# Nanobody substitutions against an archaeal Cdc6 C-terminal domain-containing protein

The surface covered by this nanobody combined a stretch of β-strands rich in aromatic and aliphatic side chains, a loop bearing a phenylalanine, and a neighbouring acidic helix. It belonged to a Cdc6 C-terminal domain-containing protein from a Candidatus Lokiarchaeota archaeon. All structures and outcomes here were computed, and none was tested by experiment.

Target sequence: MPLQAQLTLLAIYLMSKYSNENFITSGDIYDIHLELTKKLTGVKELTKRRISDYINELTLAGIITANTRSMGHYGRTKIITLDVDIKLIERTLSQIKRFKMSDILNHKPIILQNNKVKVRNNVFKKLL

Starting nanobody (VHH) sequence: QVQLVESGGGLVQPGGSLRLSCAASRSISRAYYMGWYRQAPGKERESVASHITRRPPKYADSVKGRFTISRDNAKNTVYLQMNSLKPEDTAVYYCTTASVSEPEPSWGQGTQVTVSS

In silico complex, binder last:
Amino acid sequence: MPLQAQLTLLAIYLMSKYSNENFITSGDIYDIHLELTKKLTGVKELTKRRISDYINELTLAGIITANTRSMGHYGRTKIITLDVDIKLIERTLSQIKRFKMSDILNHKPIILQNNKVKVRNNVFKKLL
Amino acid sequence: QVQLVESGGGLVQPGGSLRLSCAASRSISRAYYMGWYRQAPGKERESVASHITRRPPKYADSVKGRFTISRDNAKNTVYLQMNSLKPEDTAVYYCTTASVSEPEPSWGQGTQVTVSS
């Protein structure tokens, strides 16, 4: 499995591990990819198209289900759910030798930060 | 199957404000998508405001800065705040949502907004 496919799988893993929700969007995966490019040395930033191609490869491998949906002004977005046990994914990722995976597997995605969520909730409450 | 009921439409003068509500029959806390569309007489239905969970909302260019989509999960309600209304905003407004368990978008019956000049 190419490094960038492994990092796409890592983004899916981290989102599944730390999110309270039963879905992941292709936008989530892209944002975590950007986080990882800043955290990991020598990792090139991919386009959204290349990330989508790796999502398709993981779908064909039976690891995920990815359904494309039209989302108004967002255009077409993939909605992703896991088809395998998250522990299998964790074991696969733990075999990556290029990075210290014990730290990286515990990276909490920035898109799940409570501070940003709290600010948005306060704004919505004021508008309601 | 979720059911959606829009309300809050009516007759308003240009420059006025309205807040549309969309009551859902089931919890919307697991909806990954919510949206507002509108259809004017003789025109195609168009997307006005869209929101995917964890993303910034997106708006049609014609309503940016004037309209705000939001939701209150405790009330199972989606909102559209419409400010600085114009005659060209006259339309029937429809709410929609989607979730993993109901991935096909559900649609309400619509609420009429009329901006008279």

Numbering ran sequentially along each chain, without an antibody scheme. Substitutions always refer to the binder, and each step was compared with the current lead, initially the starting design.

At the outset, binder CDR2 lay against target His73 and Tyr74 and placed Arg54 and Arg55 at the acidic patch formed by target Glu21, Asp28 and Asp31. CDR1 covered target Phe23, Met71 and Ile79, while CDR3 reached Asn22 and Phe23.

## Step 1: Tyr32Arg

Tyr32Arg in CDR1 was predicted to be strongly deleterious. The tyrosine had rested against target Phe23, Met71 and Ile79, and the variant could not be placed reliably on the target. In this background, a charged side chain probably made a poor replacement for a ring on that hydrophobic patch.

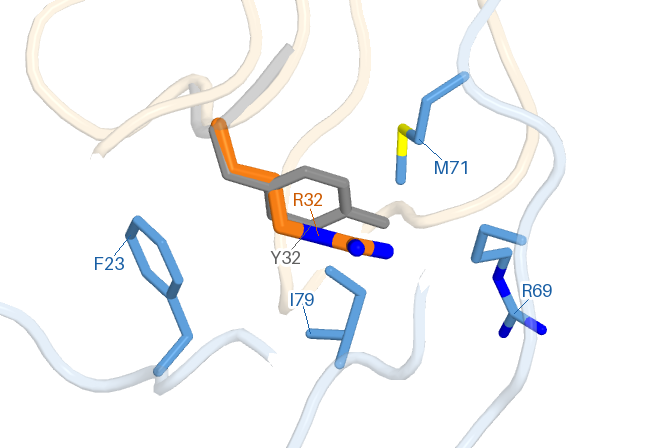
Tyr32Arg beside target Phe23, Met71 and Ile79, with the old side chain gray, the new one orange and target residues blue. Here and below, any dashes link polar atoms that lie close in one sampled model; the text goes by what most predictions agree on, which may be fewer bonds.

## Step 2: Ile52Val, Arg54Tyr, Tyr59Gln and Pro103Ala

The variant carrying Ile52Val, Arg54Tyr, Tyr59Gln and Pro103Ala ranked far lower. No dependable complex emerged. Binder Ile52 had touched target Met71, Tyr74 and Thr77, and Arg54 had formed salt bridges with Glu21 and Asp28; the other positions were peripheral. Lost bulk and charge may both have mattered, but their effects were inseparable.

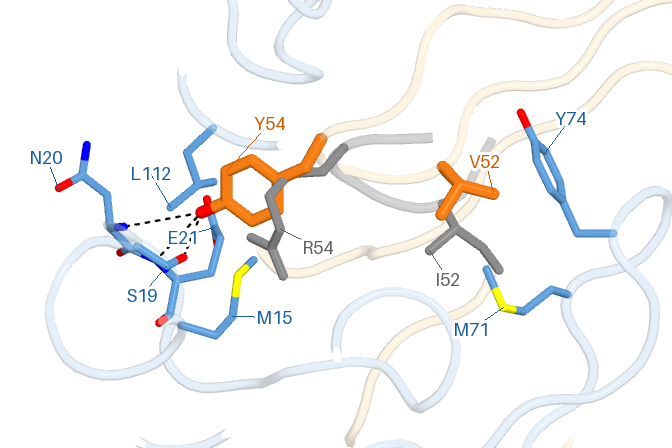
Arg54Tyr and Ile52Val with target Met15, Glu21, Met71 and Tyr74.

## Step 3: Tyr32Phe

Tyr32Phe was predicted to be neutral and was not kept. Phenylalanine preserved the contacts with target Phe23, Met71 and Ile79, and binder Arg54 picked up Phe23. The tyrosine hydroxyl therefore appeared dispensable in this arrangement.

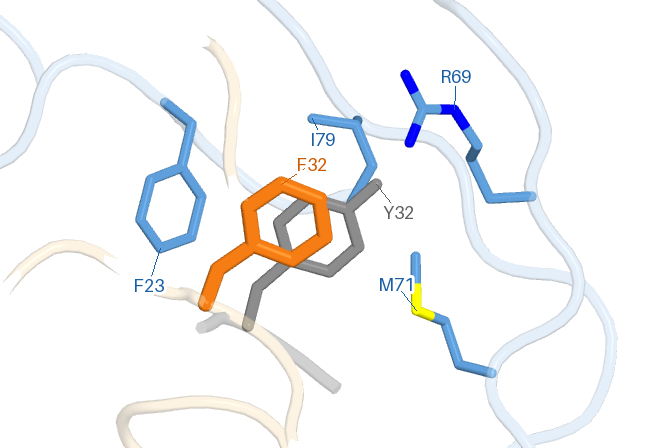
Tyr32Phe with target Phe23, Arg69, Met71 and Ile79.

## Step 4: Ile52Leu

With Ile52Leu in CDR2, the design ranked higher and became the current lead. Leucine retained contact with target Met71 and Tyr74, including its backbone hydrogen bond to the latter, and exchanged Thr77 for Thr25. Binder Arg54 also gained Phe23. Branching farther from the backbone probably let a side chain of the same size fit better between the target's loop and strands.

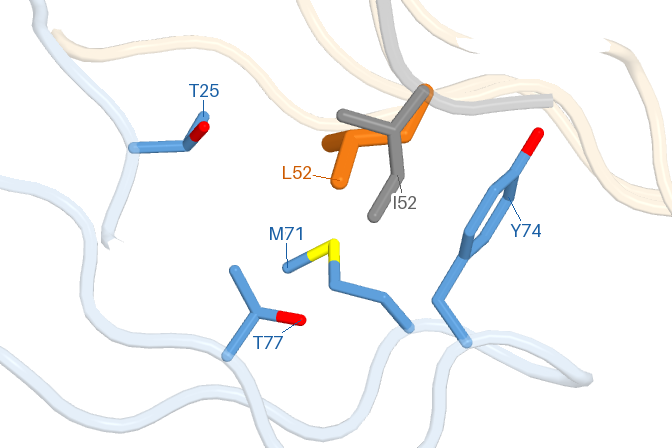
Ile52Leu among target Thr25, Met71, Tyr74 and Thr77.

## Step 5: Tyr32Val, Leu52Phe, Thr53Gln and Pro57Met

Together, Tyr32Val, Leu52Phe, Thr53Gln and Pro57Met were predicted to be strongly deleterious. The binding mode became uncertain. Binder Tyr32 and Thr53 had both leaned on target Phe23, while Pro57 only grazed Tyr74. Shrinking position 32 while enlarging 52 could have spoiled the fit around target Met71, though no substitution was isolated.

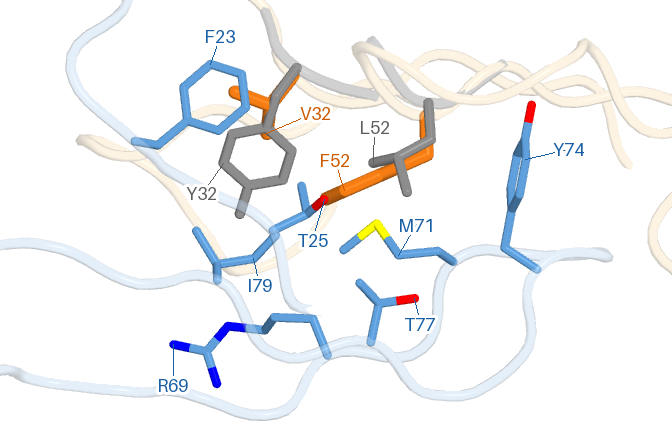
Leu52Phe and Tyr32Val near target Phe23, Thr25, Met71, Tyr74 and Ile79.

## Step 6: Ser50Arg, Leu52Ala, Thr53Ser and Pro103Gly

Combining Ser50Arg, Leu52Ala, Thr53Ser and Pro103Gly dropped the design far below the current lead. It had no credible placement. Binder Ser50 had hydrogen-bonded to the backbone of target His73, where arginine may have been too large. The other substitutions trimmed side chains that had touched target Met71 and Tyr74 (Leu52), Phe23 (Thr53) and Arg69 (Pro103).

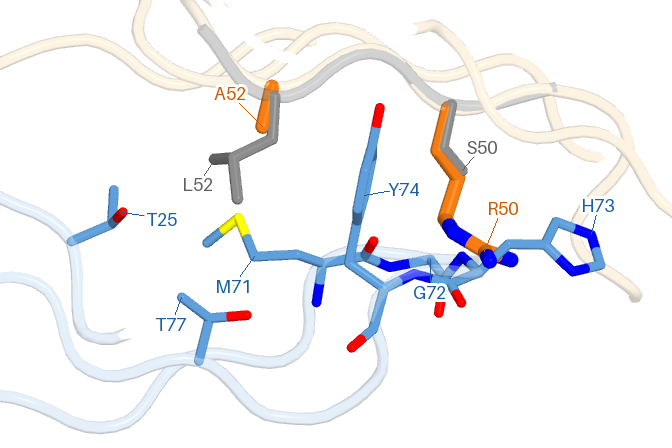
Ser50Arg and Leu52Ala with target Thr25, Met71, His73 and Tyr74.

## Step 7: Val100Leu

Val100Leu in CDR3 left the ranking essentially unchanged and was not adopted. The longer side chain kept target Phe23 and Thr81 and added Asn22, while binder Arg54 lost Phe23. Either aliphatic residue seemed adequate here.

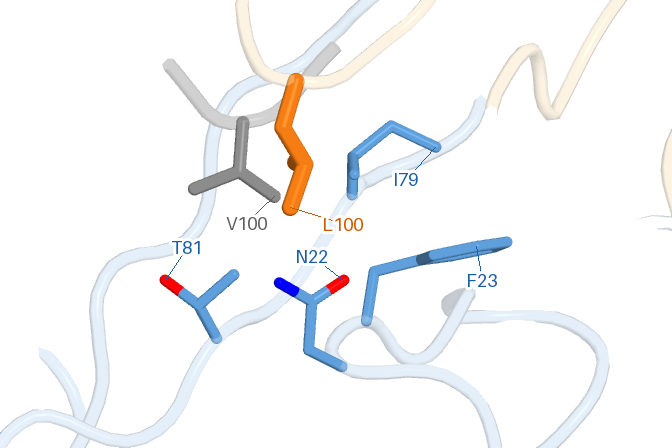
Val100Leu with target Asn22, Phe23, Ile79 and Thr81.

## Step 8: Tyr33Trp, Leu52Ile, Arg54Tyr and Pro103Met

A much lower ranking followed Tyr33Trp, Leu52Ile, Arg54Tyr and Pro103Met. The modelled complex was unreliable. Tryptophan lacked the hydroxyl with which binder Tyr33 had bonded to the backbone of target Gly72, and tyrosine could not replace the salt bridge from binder Arg54 to target Asp28. Isoleucine at 52 had been workable earlier, so that reversion alone was an unlikely explanation.

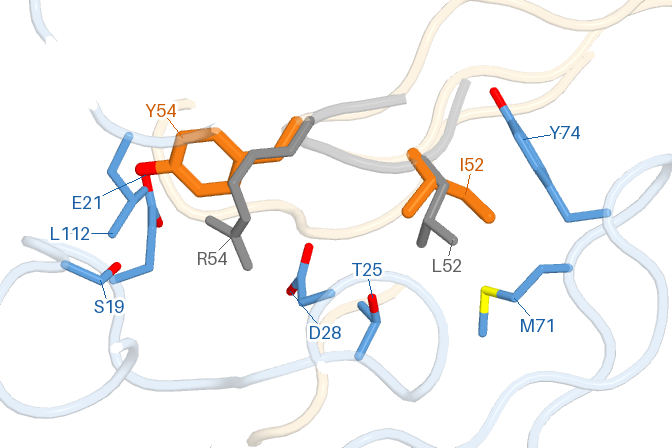
Arg54Tyr and Leu52Ile near target Glu21, Thr25, Asp28, Met71 and Tyr74.

## Step 9: Tyr32Glu, Tyr33Ile, Ser50Gln and Arg54Lys

Tyr32Glu, Tyr33Ile, Ser50Gln and Arg54Lys were jointly predicted to be highly deleterious. No convincing interface formed. Both CDR1 rings that had covered target Met71 were gone, and a longer residue replaced the serine beside target His73. Lysine conserved the charge at 54, but glutamate introduced a negative charge near an acidic surface. Any of these could have contributed.

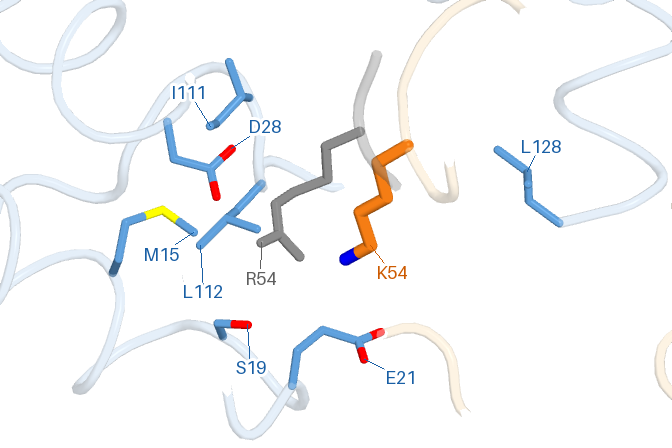
Arg54Lys with target Met15, Glu21, Asp28 and Leu112.

## Step 10: Arg30His, Arg54Leu and Arg55His

The design with Arg30His, Arg54Leu and Arg55His ranked lower. The binder moved, and the salt bridges from Arg54 to target Asp28 and from Arg55 to Asp31 disappeared. Leu54 instead touched target Glu21 and Leu112, while His55 hydrogen-bonded to Asp28 and stayed against Tyr74. Position 30 lost its faint contact with target Asn20, and binder Leu52 lost Met71. Leaving the acidic patch without an arginine partner plausibly cost more than the new contacts returned.

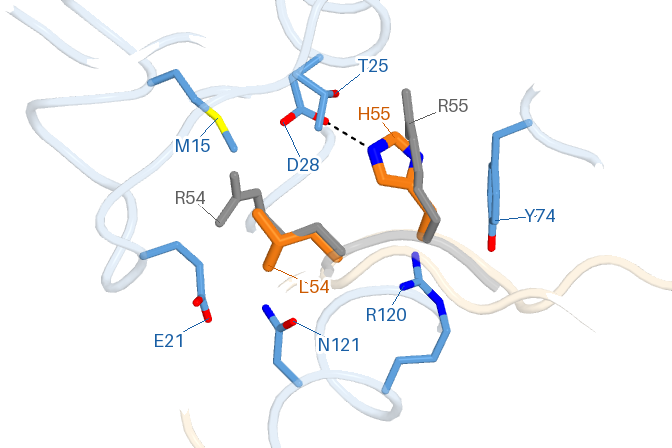
Arg54Leu and Arg55His with target Glu21, Asp28, Tyr74 and Arg120.

## Step 11: His51Met, Leu52Tyr and Arg55Leu

His51Met, Leu52Tyr and Arg55Leu were predicted to be severely deleterious as a set. The variant's position on the target was unresolved. Binder His51 had only brushed target Tyr74. The likelier causes were a bulky ring in the space leucine had filled, or the loss of binder Arg55's bonds to target Gly27 and Asp31.

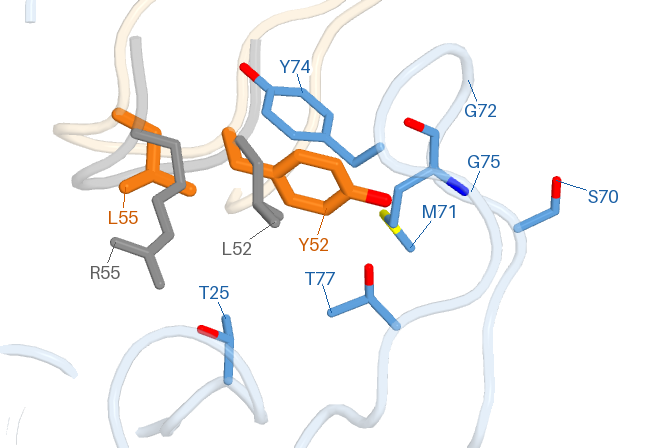
Arg55Leu and Leu52Tyr near target Thr25, Met71 and Tyr74.

## Step 12: Tyr33Leu

On its own, Tyr33Leu in CDR1 ranked lower. Leucine still touched target Met71 but could not hydrogen-bond to the Gly72 backbone. Binder Ser50 also lost its bond to target His73, Leu52 lost Thr25, and Arg54 lost Phe23. Tyrosine thus seemed to steady neighbouring CDR2 contacts as well as making its own.

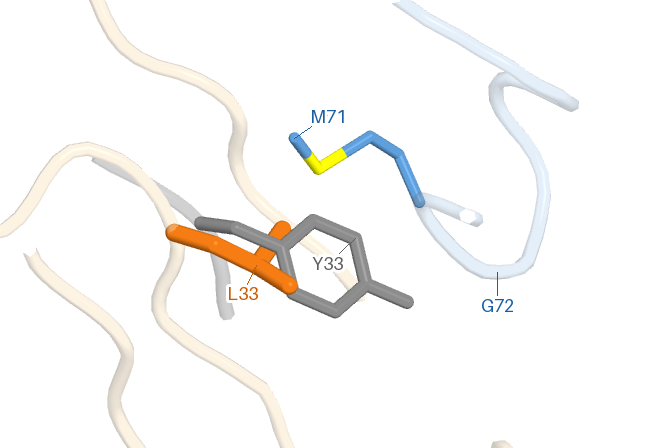
Tyr33Leu beside target Met71 and Gly72.

## Step 13: Tyr32Arg, Met34Thr, Arg55His and Val100Leu

The combination of Tyr32Arg, Met34Thr, Arg55His and Val100Leu was predicted to be beneficial and became the current lead. The binder repositioned. Arg32 kept target Phe23, left Met71 and Ile79, and formed salt bridges with Glu21 and Asp28. His55 retained Tyr74 but gave up Gly27 and Asp31, Leu100 retained only Thr81, and position 34 made no lasting contact before or after. Binder Arg30 and Thr53 gained hydrogen bonds to the target loop, while Leu52 lost Thr25 and Met71.

Tyr32Arg alone had been strongly deleterious in step 1, so its value apparently depended on a background that let it reach the acidic patch. No single substitution could be credited.

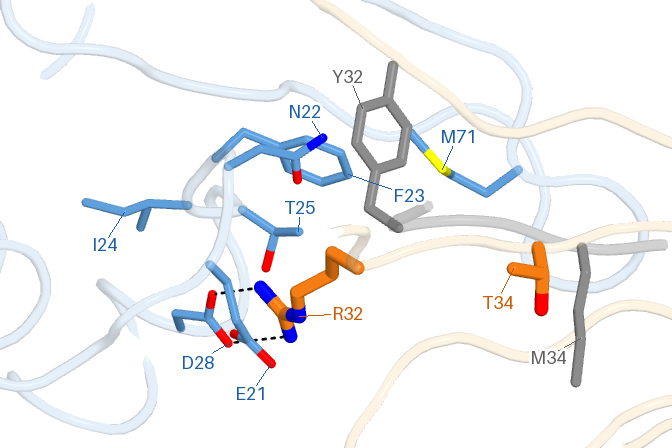
Tyr32Arg and Met34Thr with target Glu21, Asn22, Phe23, Asp28 and Met71.

## Step 14: Tyr59Trp

Tyr59Trp in CDR2 lowered the ranking. Both rings made only glancing contact with target His73. Elsewhere, binder Arg32 lost a backbone hydrogen bond to target Asn22, and Leu52 gained Phe23. These small changes did not clearly explain the result.

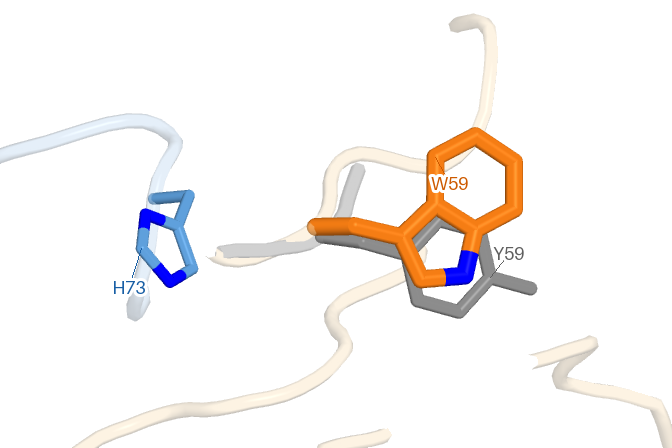
Tyr59Trp beside target His73.

## Step 15: Arg54Leu, Ser99Ala and Pro105Asn

With Arg54Leu, Ser99Ala and Pro105Asn, the design ranked higher and became the current lead. The binder shifted again. Leu54 kept target Leu112 but gave up the salt bridges to Glu21 and Asp28 and a backbone bond to Arg120. In CDR3, Ala99 bonded through its backbone to target Arg69, which serine had only skimmed, and Asn105 reached the backbone of target Ser70, where proline had made no stable contact. Binder Leu52 regained Thr25, and CDR1 traded its hydrogen bonds to Asn22 for one from Arg32 to the Phe23 backbone.

Unlike in step 10, binder Arg32 was available to pair with the acidic residues, which may have made Arg54 expendable. The substitutions' individual contributions remained unknown.

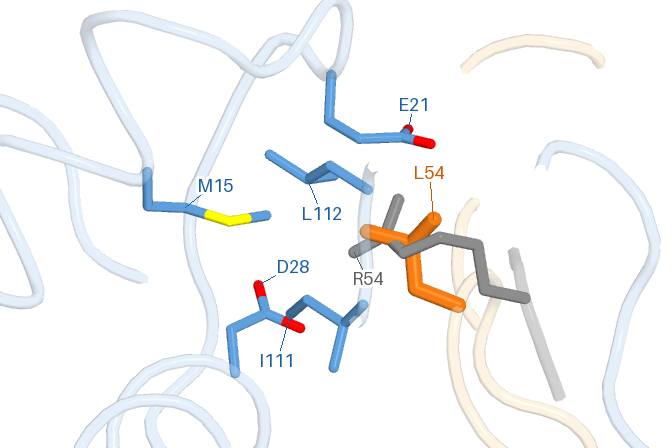
Arg54Leu with target Met15, Glu21, Asp28, Ile111 and Leu112.

## Step 16: Ser50Lys

Ser50Lys was predicted to be strongly deleterious. It left no trustworthy complex. The serine had nestled against target His73 and Tyr74 and hydrogen-bonded to the His73 backbone. This isolated substitution suggested that the site could not accommodate a long, charged side chain.

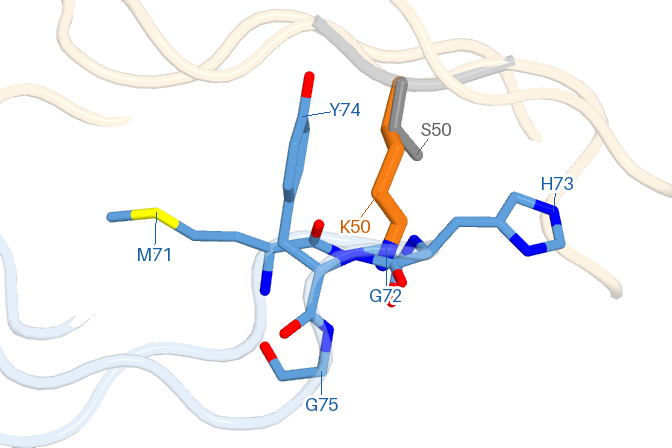
Ser50Lys near target Gly72, His73 and Tyr74.

## Step 17: Arg32Asn, Ser50Arg and Asn105Thr

The variant with Arg32Asn, Ser50Arg and Asn105Thr ranked far lower. It could not be positioned with confidence. Asparagine could not sustain binder Arg32's salt bridges to target Glu21 and Asp28, and threonine may have been too short to reach target Ser70. Crowding beside target His73 was also plausible, as with every longer residue tried at binder position 50.

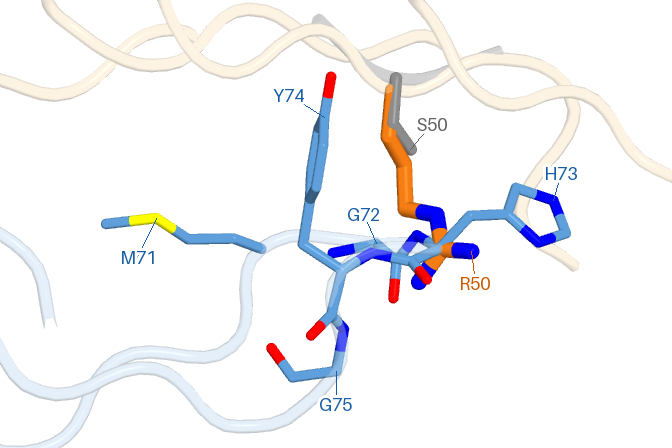
Ser50Arg near target Gly72, His73 and Tyr74.

## What the predictions favor on this target

The best design came from step 15 and ranked far above the start, with a confidently modelled interface. It carried Tyr32Arg, Met34Thr, Ile52Leu, Arg54Leu, Arg55His, Ser99Ala, Val100Leu and Pro105Asn.

Final nanobody sequence: QVQLVESGGGLVQPGGSLRLSCAASRSISRARYTGWYRQAPGKERESVASHLTLHPPKYADSVKGRFTISRDNAKNTVYLQMNSLKPEDTAVYYCTTAALSEPENSWGQGTQVTVSS

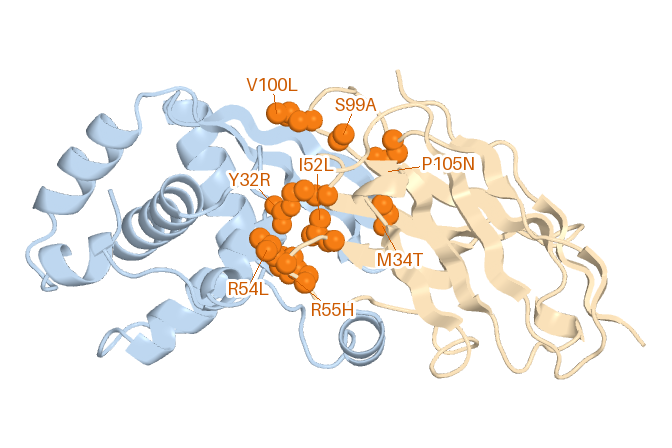
The whole final complex, with the target pale blue, the binder pale orange and side chains differing from the start as orange spheres.

The predictions favored a close fit around target Met71 to Tyr74. On the binder, this meant a small hydrogen-bonding serine at 50, leucine at 52, and tyrosine at 33 to combine packing with a bond to target Gly72. Binder Ser47, Pro56 and Ala60 added hydrogen bonds to target His73 and Tyr74, although they were never varied.

The target's acidic patch appeared to need a positive partner, with room for choice in where it came from. In the final model, binder Arg32 paired with target Glu21 and Asp28, while His55 hydrogen-bonded to Asp28 and Asp31, and the nonpolar Leu54 lay against Leu112. CDR3 contributed an aliphatic residue at 100 against target Phe23 and Thr81, backbone bonds to Arg69, and a polar Asn105 reaching Ser70.

The predictions argued against long side chains at binder position 50, leucine at 33, tryptophan at 59, and removing all the arginines facing the acidic patch. Smaller or aromatic residues at 52 also fared poorly, though only in combinations. Arginine at 32 was favored only alongside other substitutions, so its predicted benefit belonged to that combination and the binding arrangement it adopted.